A flat, greasy patch edged with charge is an awkward thing to recognize. The target here is a DUF4258 domain-containing protein from Micrococcaceae, and the surface in question mixes exposed hydrophobic side chains (Met1, Ile3, Leu20, Phe43, Phe61, Phe66) with lysines at 29 and 30, an acid at Glu16, and stretches of backbone that still want hydrogen-bonding partners. A binder must cover the grease without leaving polar groups stranded. The binder is a nanobody, a single antibody domain that reads its target mainly through three loops, CDR1, CDR2 and CDR3. Every structure and every binding outcome described below is computed, not measured in a laboratory. Residues are counted sequentially along each chain as shown, not by an antibody numbering scheme.

Target sequence: MVINFTTSAARHGISEEDALYAATHAVEKKPIIDRRGNKALLFIGPPHGQTDRLIEVIASFDGKDFLIYHAIDTGKRK

Starting nanobody, the first parent: QVQLQESGGGLVQAGGSLRLSCAASGSTIGILAMGWYRQAPGKQREFVAISIGGITSIAGSVKGRFTISRDNAKNTVYLQMNSLEPEDTAVYYCNVAMLRSEYWGQGTQVTVSA

Backbone model:
Amino acid sequence: MVINFTTSAARHGISEEDALYAATHAVEKKPIIDRRGNKALLFIGPPHGQTDRLIEVIASFDGKDFLIYHAIDTGKRK
Amino acid sequence: QVQLQESGGGLVQAGGSLRLSCAASGSTIGILAMGWYRQAPGKQREFVAISIGGITSIAGSVKGRFTISRDNAKNTVYLQMNSLEPEDTAVYYCNVAMLRSEYWGQGTQVTVSA
Repeated sequence: MVINFTTSAARHGISEEDALYAATHAVEKKPIIDRRGNKALLFIGPPHGQTDRLIEVIASFDGKDFLIYHAIDTGKRK
Repeated sequence: QVQLQESGGGLVQAGGSLRLSCAASGSTIGILAMGWYRQAPGKQREFVAISIGGITSIAGSVKGRFTISRDNAKNTVYLQMNSLEPEDTAVYYCNVAMLRSEYWGQGTQVTVSA
């Protein structure tokens, strides 16, 4: 399996490194249905180990590829 | 660079159980997902199970018989295989996924005899 990012995942200024850190250190994670009706995975976690900020990351997994297509600062603190 | 150490394969009779282990070492801080794939002779490699940030996904063909678990402190993923059938015979590969890269284990043979 390979982890990829869409161009749109960067539109809110979250780096790939920060999004990946948030997904791998998530304090909340669950399956969701996205706004287009597709199955996805939601992760909410900090962008690094020195902050109380929380980033929302949305990805899809089809058994072969993991694609991050959304990342945004939630504005919430942990 | 990530090094993977697989163990737990072997020969087992149908109905039996095996537990596979895969420990990652080296530059492990960016590991997002750990999981298992398998390849039977003459077939394409297929997905078995994966753990992503504590969420698990299991292939339908083994659901209810196989369980994946992960110890993040040890960077180790386990595959518990119960009620084994001859069609589970394959080389099982550990896979570790990072940003735009992945690492594969050398594979461990699982053979299920009738």

In the starting complex, as modelled, Leu32 of CDR1 and Ile50, Ile52 and Ile55 of CDR2 cover much of the hydrophobic surface, while CDR3 works along the target's first few residues. Each mutant is compared with the parent, the best design so far.

The first mutant carries A33Y, in CDR1. Ala33 is a small side chain that only grazes the target's Met1. A33Y in the binder, compared with the parent, is predicted to produce looser binding, so Ala33 stays. The model finds no reliable placement for Tyr33, so there are no new contacts to read; a plausible reason is that the much larger ring is hard to accommodate here.

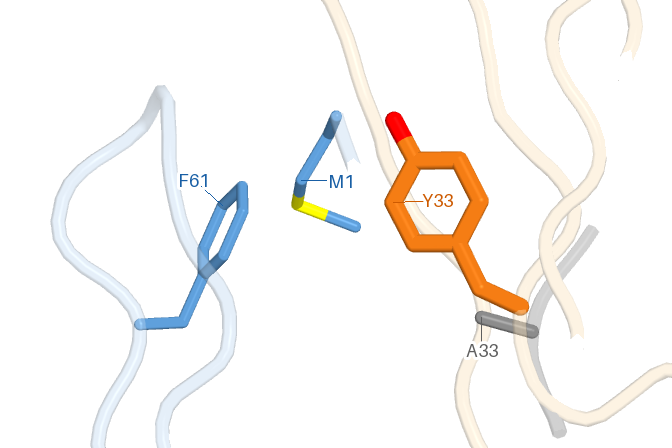
A33Y in close-up, with the old side chain gray, the new one orange, and the target's Met1 and Phe61 blue. Dashes in these pictures mark polar contacts in a single prediction; a bond that most other predictions lack is treated as absent in the text.

The next swap is A97L, in CDR3. Ala97 sits against the target's Met1 and Ile3, a small hydrophobic contact. Once A97L is adopted, the binder is predicted to hold the target more loosely, and the parent is unchanged. The pose of Leu97 is uncertain. Leucine suits a greasy surface in principle, so the added bulk, rather than the polarity, may be what this parent tolerates poorly.

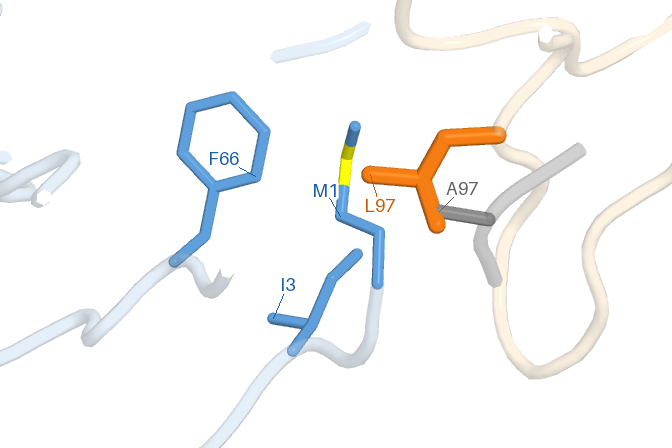
A97L beside the target's Met1, Ile3 and Phe66.

R100E reverses a charge in CDR3. Arg100 forms a salt bridge with the target's Glu16, and its backbone hydrogen-bonds to the backbone of the target's Ile3. In terms of binding the target, R100E presumably makes the binder inferior to the parent, which keeps its arginine. No dependable pose emerges for Glu100, but the likely reason is simple: a glutamate would bring negative charge toward Glu16, where the arginine brought positive.

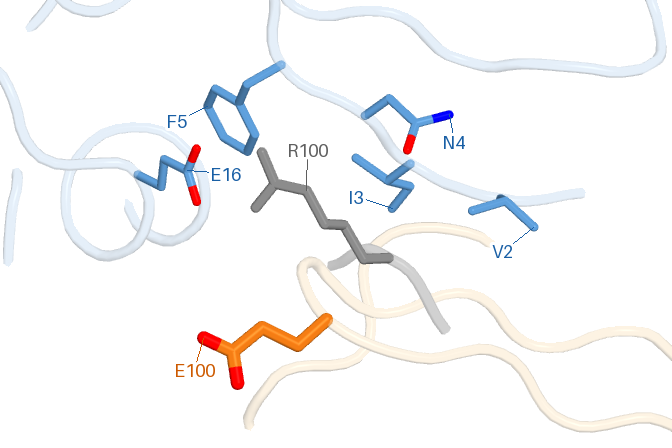
R100E, laid onto the earlier design's pose, near the target's Val2, Ile3, Asn4, Phe5 and Glu16.

A97W returns to the CDR3 alanine that touches the target's Met1 and Ile3, this time with a large aromatic side chain. Under A97W, predicted affinity for the target goes down, and Ala97 remains. Again the model cannot place the new side chain with confidence. Tryptophan is bulkier still than leucine, so crowding is a reasonable inference, though not one the contacts can confirm.

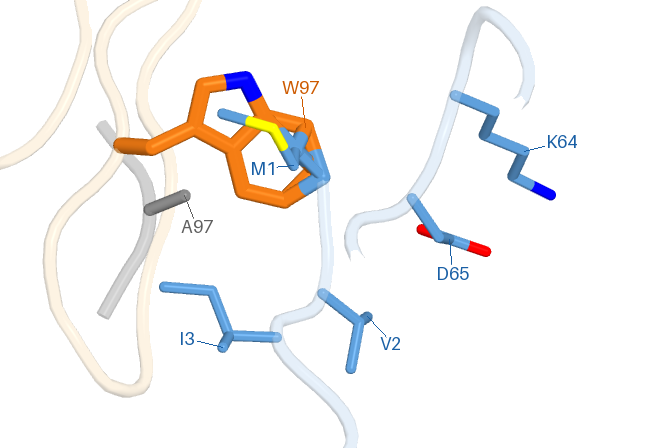
A97W near the target's Met1, Val2, Ile3, Lys64 and Asp65.

S101A removes a hydroxyl from CDR3. Ser101 lies at the edge of the interface, in only marginal contact with the target's Met1 and Val2. It is the S101A mutant whose binding is assessed here, and that binding is predicted to be on par with the parent's. The swap is not carried forward. Ala101 keeps the same marginal contacts, which suggests that the hydroxyl contributes little.

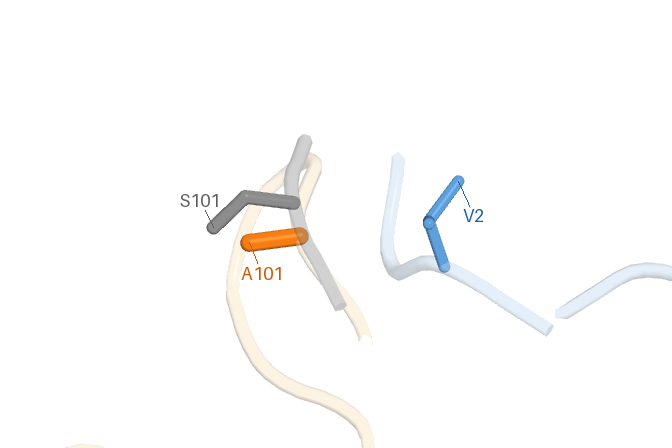
S101A beside the target's Val2.

I52A trims a CDR2 side chain that rests against three of the target's aromatic residues, Phe43, Phe61 and Phe66. By the model's reckoning, the I52A mutant is about as good a binder as the parent, and Ile52 is retained. Ala52 keeps only the Phe66 contact, while the binder's Ala33 and Asn95 each gain contact with the target's Met1. Those gains may offset the loss.

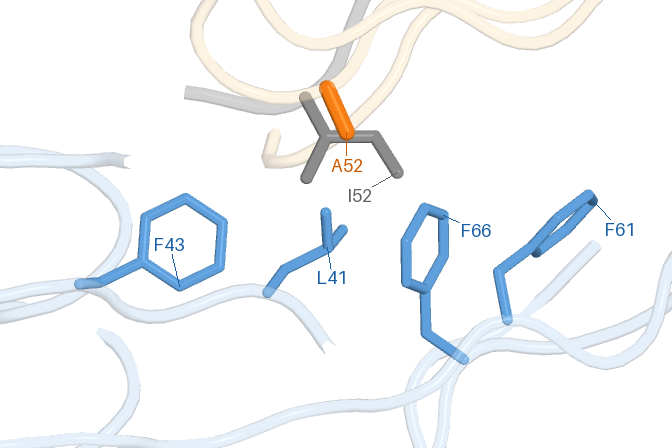
I52A near the target's Leu41, Phe43, Phe61 and Phe66.

G30L gives a side chain to a CDR1 glycine that comes only marginally close to the target's Leu20. G30L in the binder, compared with the parent, is predicted to produce much tighter binding, and Leu30 joins the parent. The new leucine lies against the target's Leu20 and Tyr21. Nearby, Leu32 gives up its contact with Leu20, while Ala33 and Ile50 both reach Phe66 and Asn95 touches Met1. The likely gain is hydrophobic surface covered where glycine offered none.

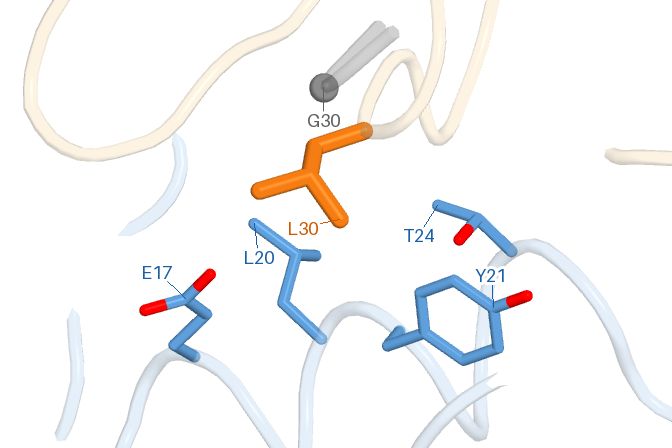
G30L beside the target's Glu17, Leu20, Tyr21 and Thr24.

G53N does something similar in CDR2, but with a polar side chain. Gly53 has slight contact with the target's Lys29, to which its backbone hydrogen-bonds. Once G53N is adopted, the binder is predicted to hold the target more tightly, so Asn53 enters the parent alongside Leu30. The backbone bond to Lys29 survives, and the asparagine side chain adds hydrogen bonds to the backbone of the target's Ala23 and Thr24. A compact polar group probably satisfies backbone that glycine leaves unpaired.

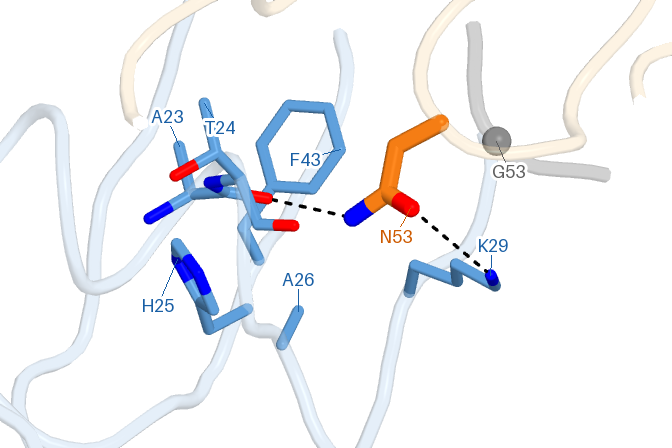
G53N among the target's Ala23, Thr24, His25, Ala26, Lys29 and Phe43.

The next mutant combines L30Q, N53S and L99T. In the parent, Leu30 covers the target's Leu20 and Tyr21, Asn53 hydrogen-bonds as just described, and Leu99 of CDR3 lies against Phe5 and Leu20. In terms of binding the target, L30Q + N53S + L99T presumably makes the binder far inferior to the parent, which stands. Gln30 keeps Leu20 but loses Tyr21; Ser53 keeps the bond to Ala23's backbone but not Thr24's; Thr99 touches Ile3 and Phe5. The backbone pairing between Arg100 and the target's Ile3 also disappears. Several contacts weaken together, and the blame cannot be divided among the three swaps.

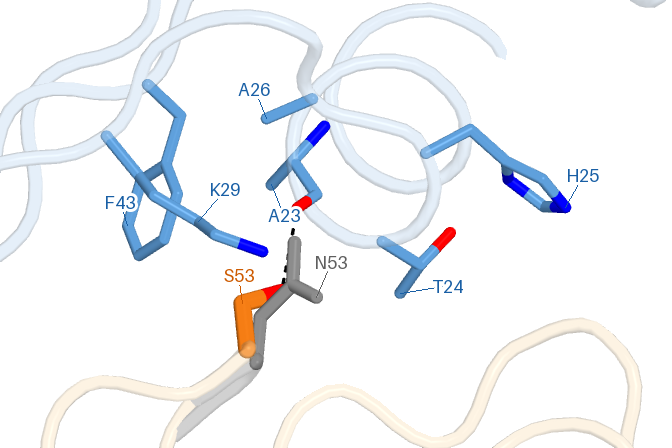
N53S among the target's Ala23, Thr24, His25, Ala26, Lys29 and Phe43.

Another triple follows: S57E, A97F and L99G. Ser57, in CDR2, has no steady contact with the target; Ala97 touches Met1, Ile3 and Phe66; Leu99 touches Phe5 and Leu20. Under S57E + A97F + L99G, predicted affinity for the target goes up, and all three swaps are carried forward. Glu57 now lies against Phe61, Phe97 covers Met1 and Ile3, and Gly99 touches nothing steadily. Leu30 shifts from Leu20 and Tyr21 to His25. Leucine and tryptophan at 97 fared worse in an earlier parent; glycine at 99 may make room for the phenylalanine, but no mutant separates the three.

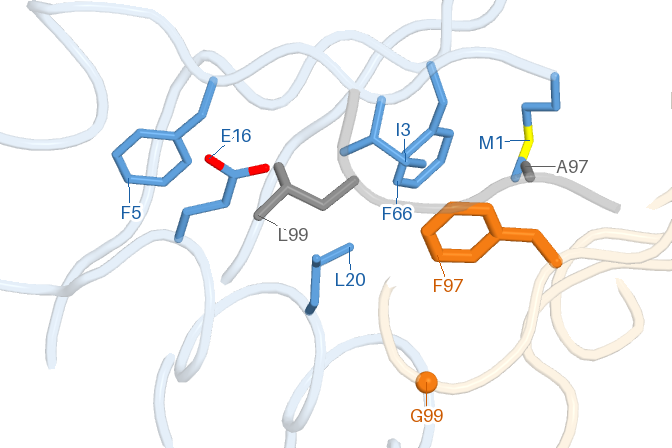
A97F and L99G near the target's Met1, Ile3, Phe5, Glu16, Leu20 and Phe66.

N53D changes little in size but adds a negative charge in CDR2. Asn53 now hydrogen-bonds through its side chain to the backbone of Ala23 and Thr24 and to Lys29 itself, and its own backbone still pairs with Lys29. It is the N53D mutant whose binding is assessed here, and that binding is predicted to be far weaker than the parent's; Asn53 stays. Asp53 has no trustworthy pose. A nearby lysine might seem to invite an acid, but the neutral amide is probably the better match for the backbone groups.

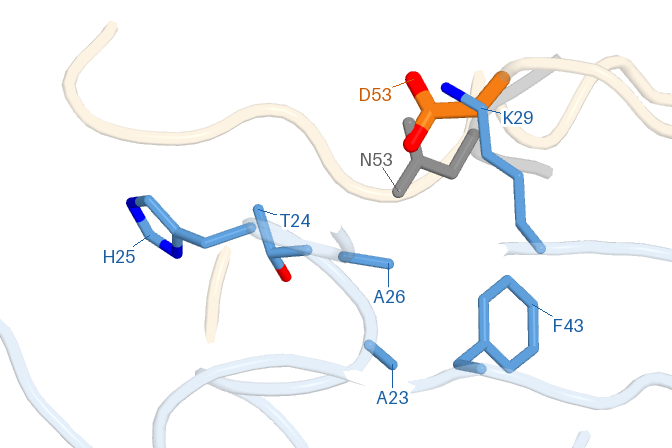
N53D, laid onto the earlier design's pose, among the target's Ala23, Thr24, His25, Ala26, Lys29 and Phe43.

L32Q, I50W and I55Y alter three hydrophobic positions at once. Leu32 covers the target's Ala23 and Thr24; Ile50 covers Met1 and Phe61; Ile55 spans Lys29, Lys30, Pro31, Leu41 and Phe43. By the model's reckoning, the L32Q + I50W + I55Y mutant is a far weaker binder than the parent, which is kept. None of the three new side chains is placed reliably. Lost hydrophobic fit is a fair guess, but which swap matters most is unknown.

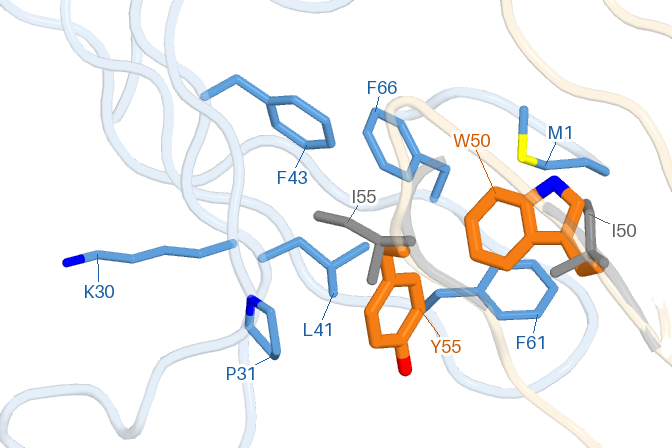
I55Y and I50W, laid onto the earlier design's pose, near the target's Met1, Lys30, Pro31, Leu41, Phe43, Phe61 and Phe66.

E102F replaces a CDR3 acid whose side chain hydrogen-bonds to the backbone of the target's Met1. E102F in the binder, compared with the parent, is predicted to produce looser binding, and Glu102 remains. Phe102 finds hydrophobic contact with Met1, Val2 and Ile3, yet the hydrogen bond is gone. The added grease apparently does not repay that polar loss.

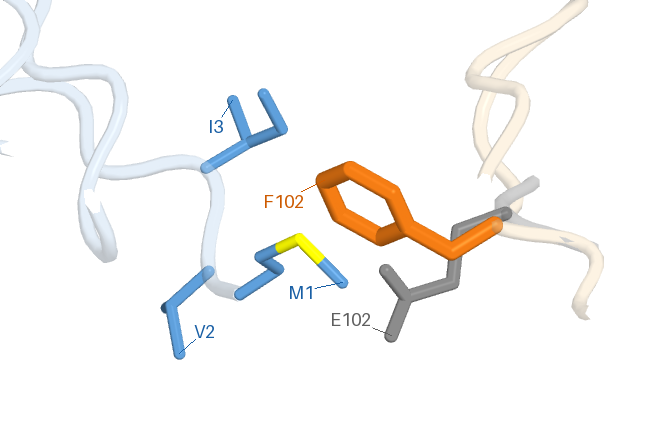
E102F beside the target's Met1, Val2 and Ile3.

L30Q, L32F and N53L come together next. In the parent, Leu30 touches His25, Leu32 covers Ala23 and Thr24, and Asn53 holds its hydrogen bonds to Ala23, Thr24 and Lys29. Once L30Q + L32F + N53L is adopted, the binder is predicted to hold the target far more loosely, and the parent is unchanged. Gln30 gains a hydrogen bond to Thr24's backbone, Phe32 spreads over Met1, Ile3, Thr24 and Phe66, and Leu53 reaches Ala23, Thr24 and Phe43. Against this, Leu53 cannot replace the asparagine's side-chain hydrogen bonds, and Ala33, Ile50 and Ile52 all lose Met1. The swaps' separate effects remain unresolved.

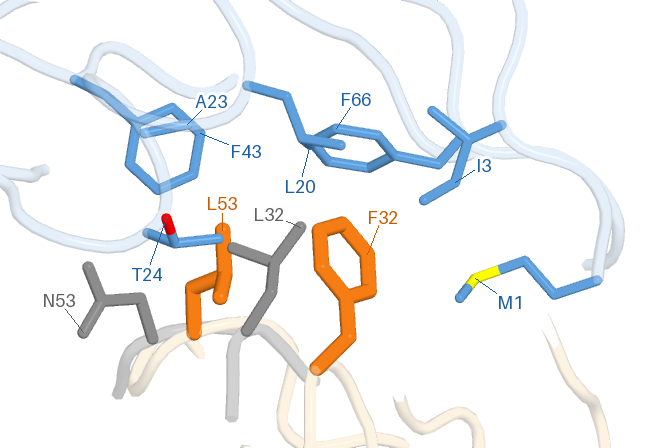
N53L and L32F near the target's Met1, Ile3, Leu20, Ala23, Thr24, Phe43 and Phe66.

I52K puts a charge in the middle of CDR2, where Ile52 lies against the target's Met1, Phe61 and Phe66. In terms of binding the target, I52K presumably makes the binder far inferior to the parent, so the isoleucine is kept. Lys52 has no settled pose. A charged side chain is likely to be costly among such hydrophobic neighbors.

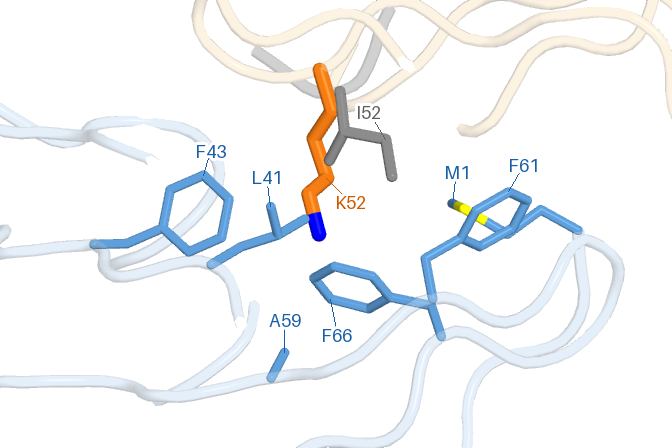
I52K, laid onto the earlier design's pose, near the target's Met1, Leu41, Phe43, Ala59, Phe61 and Phe66.

N53I exchanges the same CDR2 asparagine, with its hydrogen bonds to Ala23, Thr24 and Lys29, for a branched hydrophobic side chain. Under N53I, predicted affinity for the target goes down sharply, and Asn53 stays. The model offers no firm position for Ile53, but isoleucine has no polar side-chain group with which to make those hydrogen bonds.

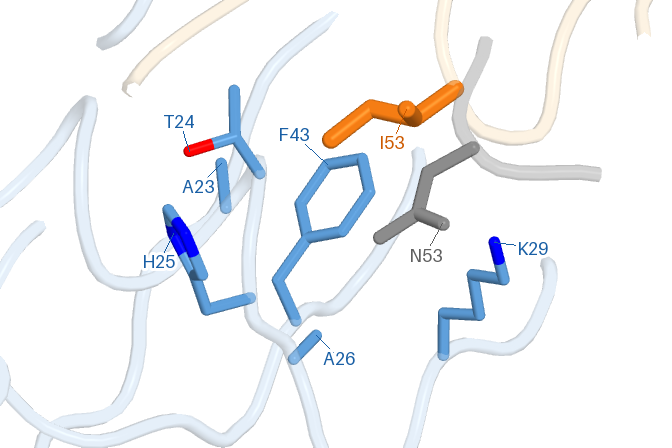
N53I among the target's Ala23, Thr24, His25, Ala26, Lys29 and Phe43.

The best design overall is therefore the parent that carries G30L, G53N, S57E, A97F and L99G, predicted to bind far more tightly than the starting nanobody.

Final nanobody: QVQLQESGGGLVQAGGSLRLSCAASGSTILILAMGWYRQAPGKQREFVAISINGITEIAGSVKGRFTISRDNAKNTVYLQMNSLEPEDTAVYYCNVFMGRSEYWGQGTQVTVSA

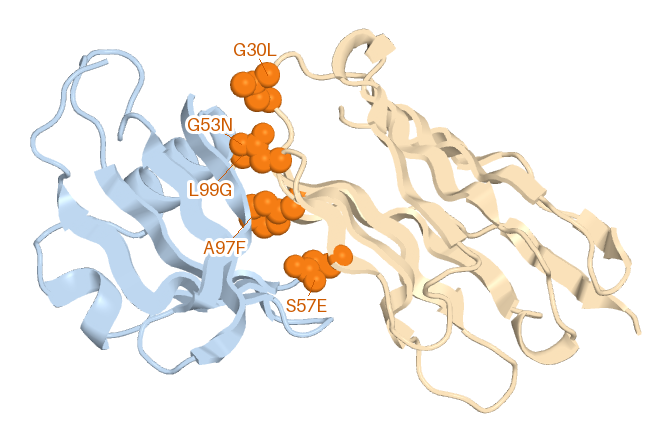
The whole final complex, with the target pale blue, the binder pale orange, and the side chains that differ from the start shown as orange spheres.

What this target wants, as far as the predictions go, is hydrophobic cover with a few well-placed polar contacts. Position 53 gives the clearest lesson: they favor asparagine, which meets the backbone of Ala23 and Thr24 as well as Lys29. Glycine is weaker, and aspartate and isoleucine are much weaker; serine and leucine appear only in losing combinations. At position 30 leucine is strongly favored over glycine, while glutamine has been tried only alongside other swaps.

Position 52 tolerates trimming to alanine, at least in the starting design, but not a lysine. Leu32, Ile50 and Ile55 cover the remaining hydrophobic surface, and the one combined change to all three is best read as a caution. In CDR3, the predictions favor keeping Arg100 opposite Glu16 and Glu102 on the backbone of Met1. Small is better than tyrosine at 33, and 101 matters little. Phenylalanine at 97 is supported only together with Gly99 and Glu57. The things to avoid are charge set among the aromatics, an acid facing Glu16, and grease that costs a hydrogen bond.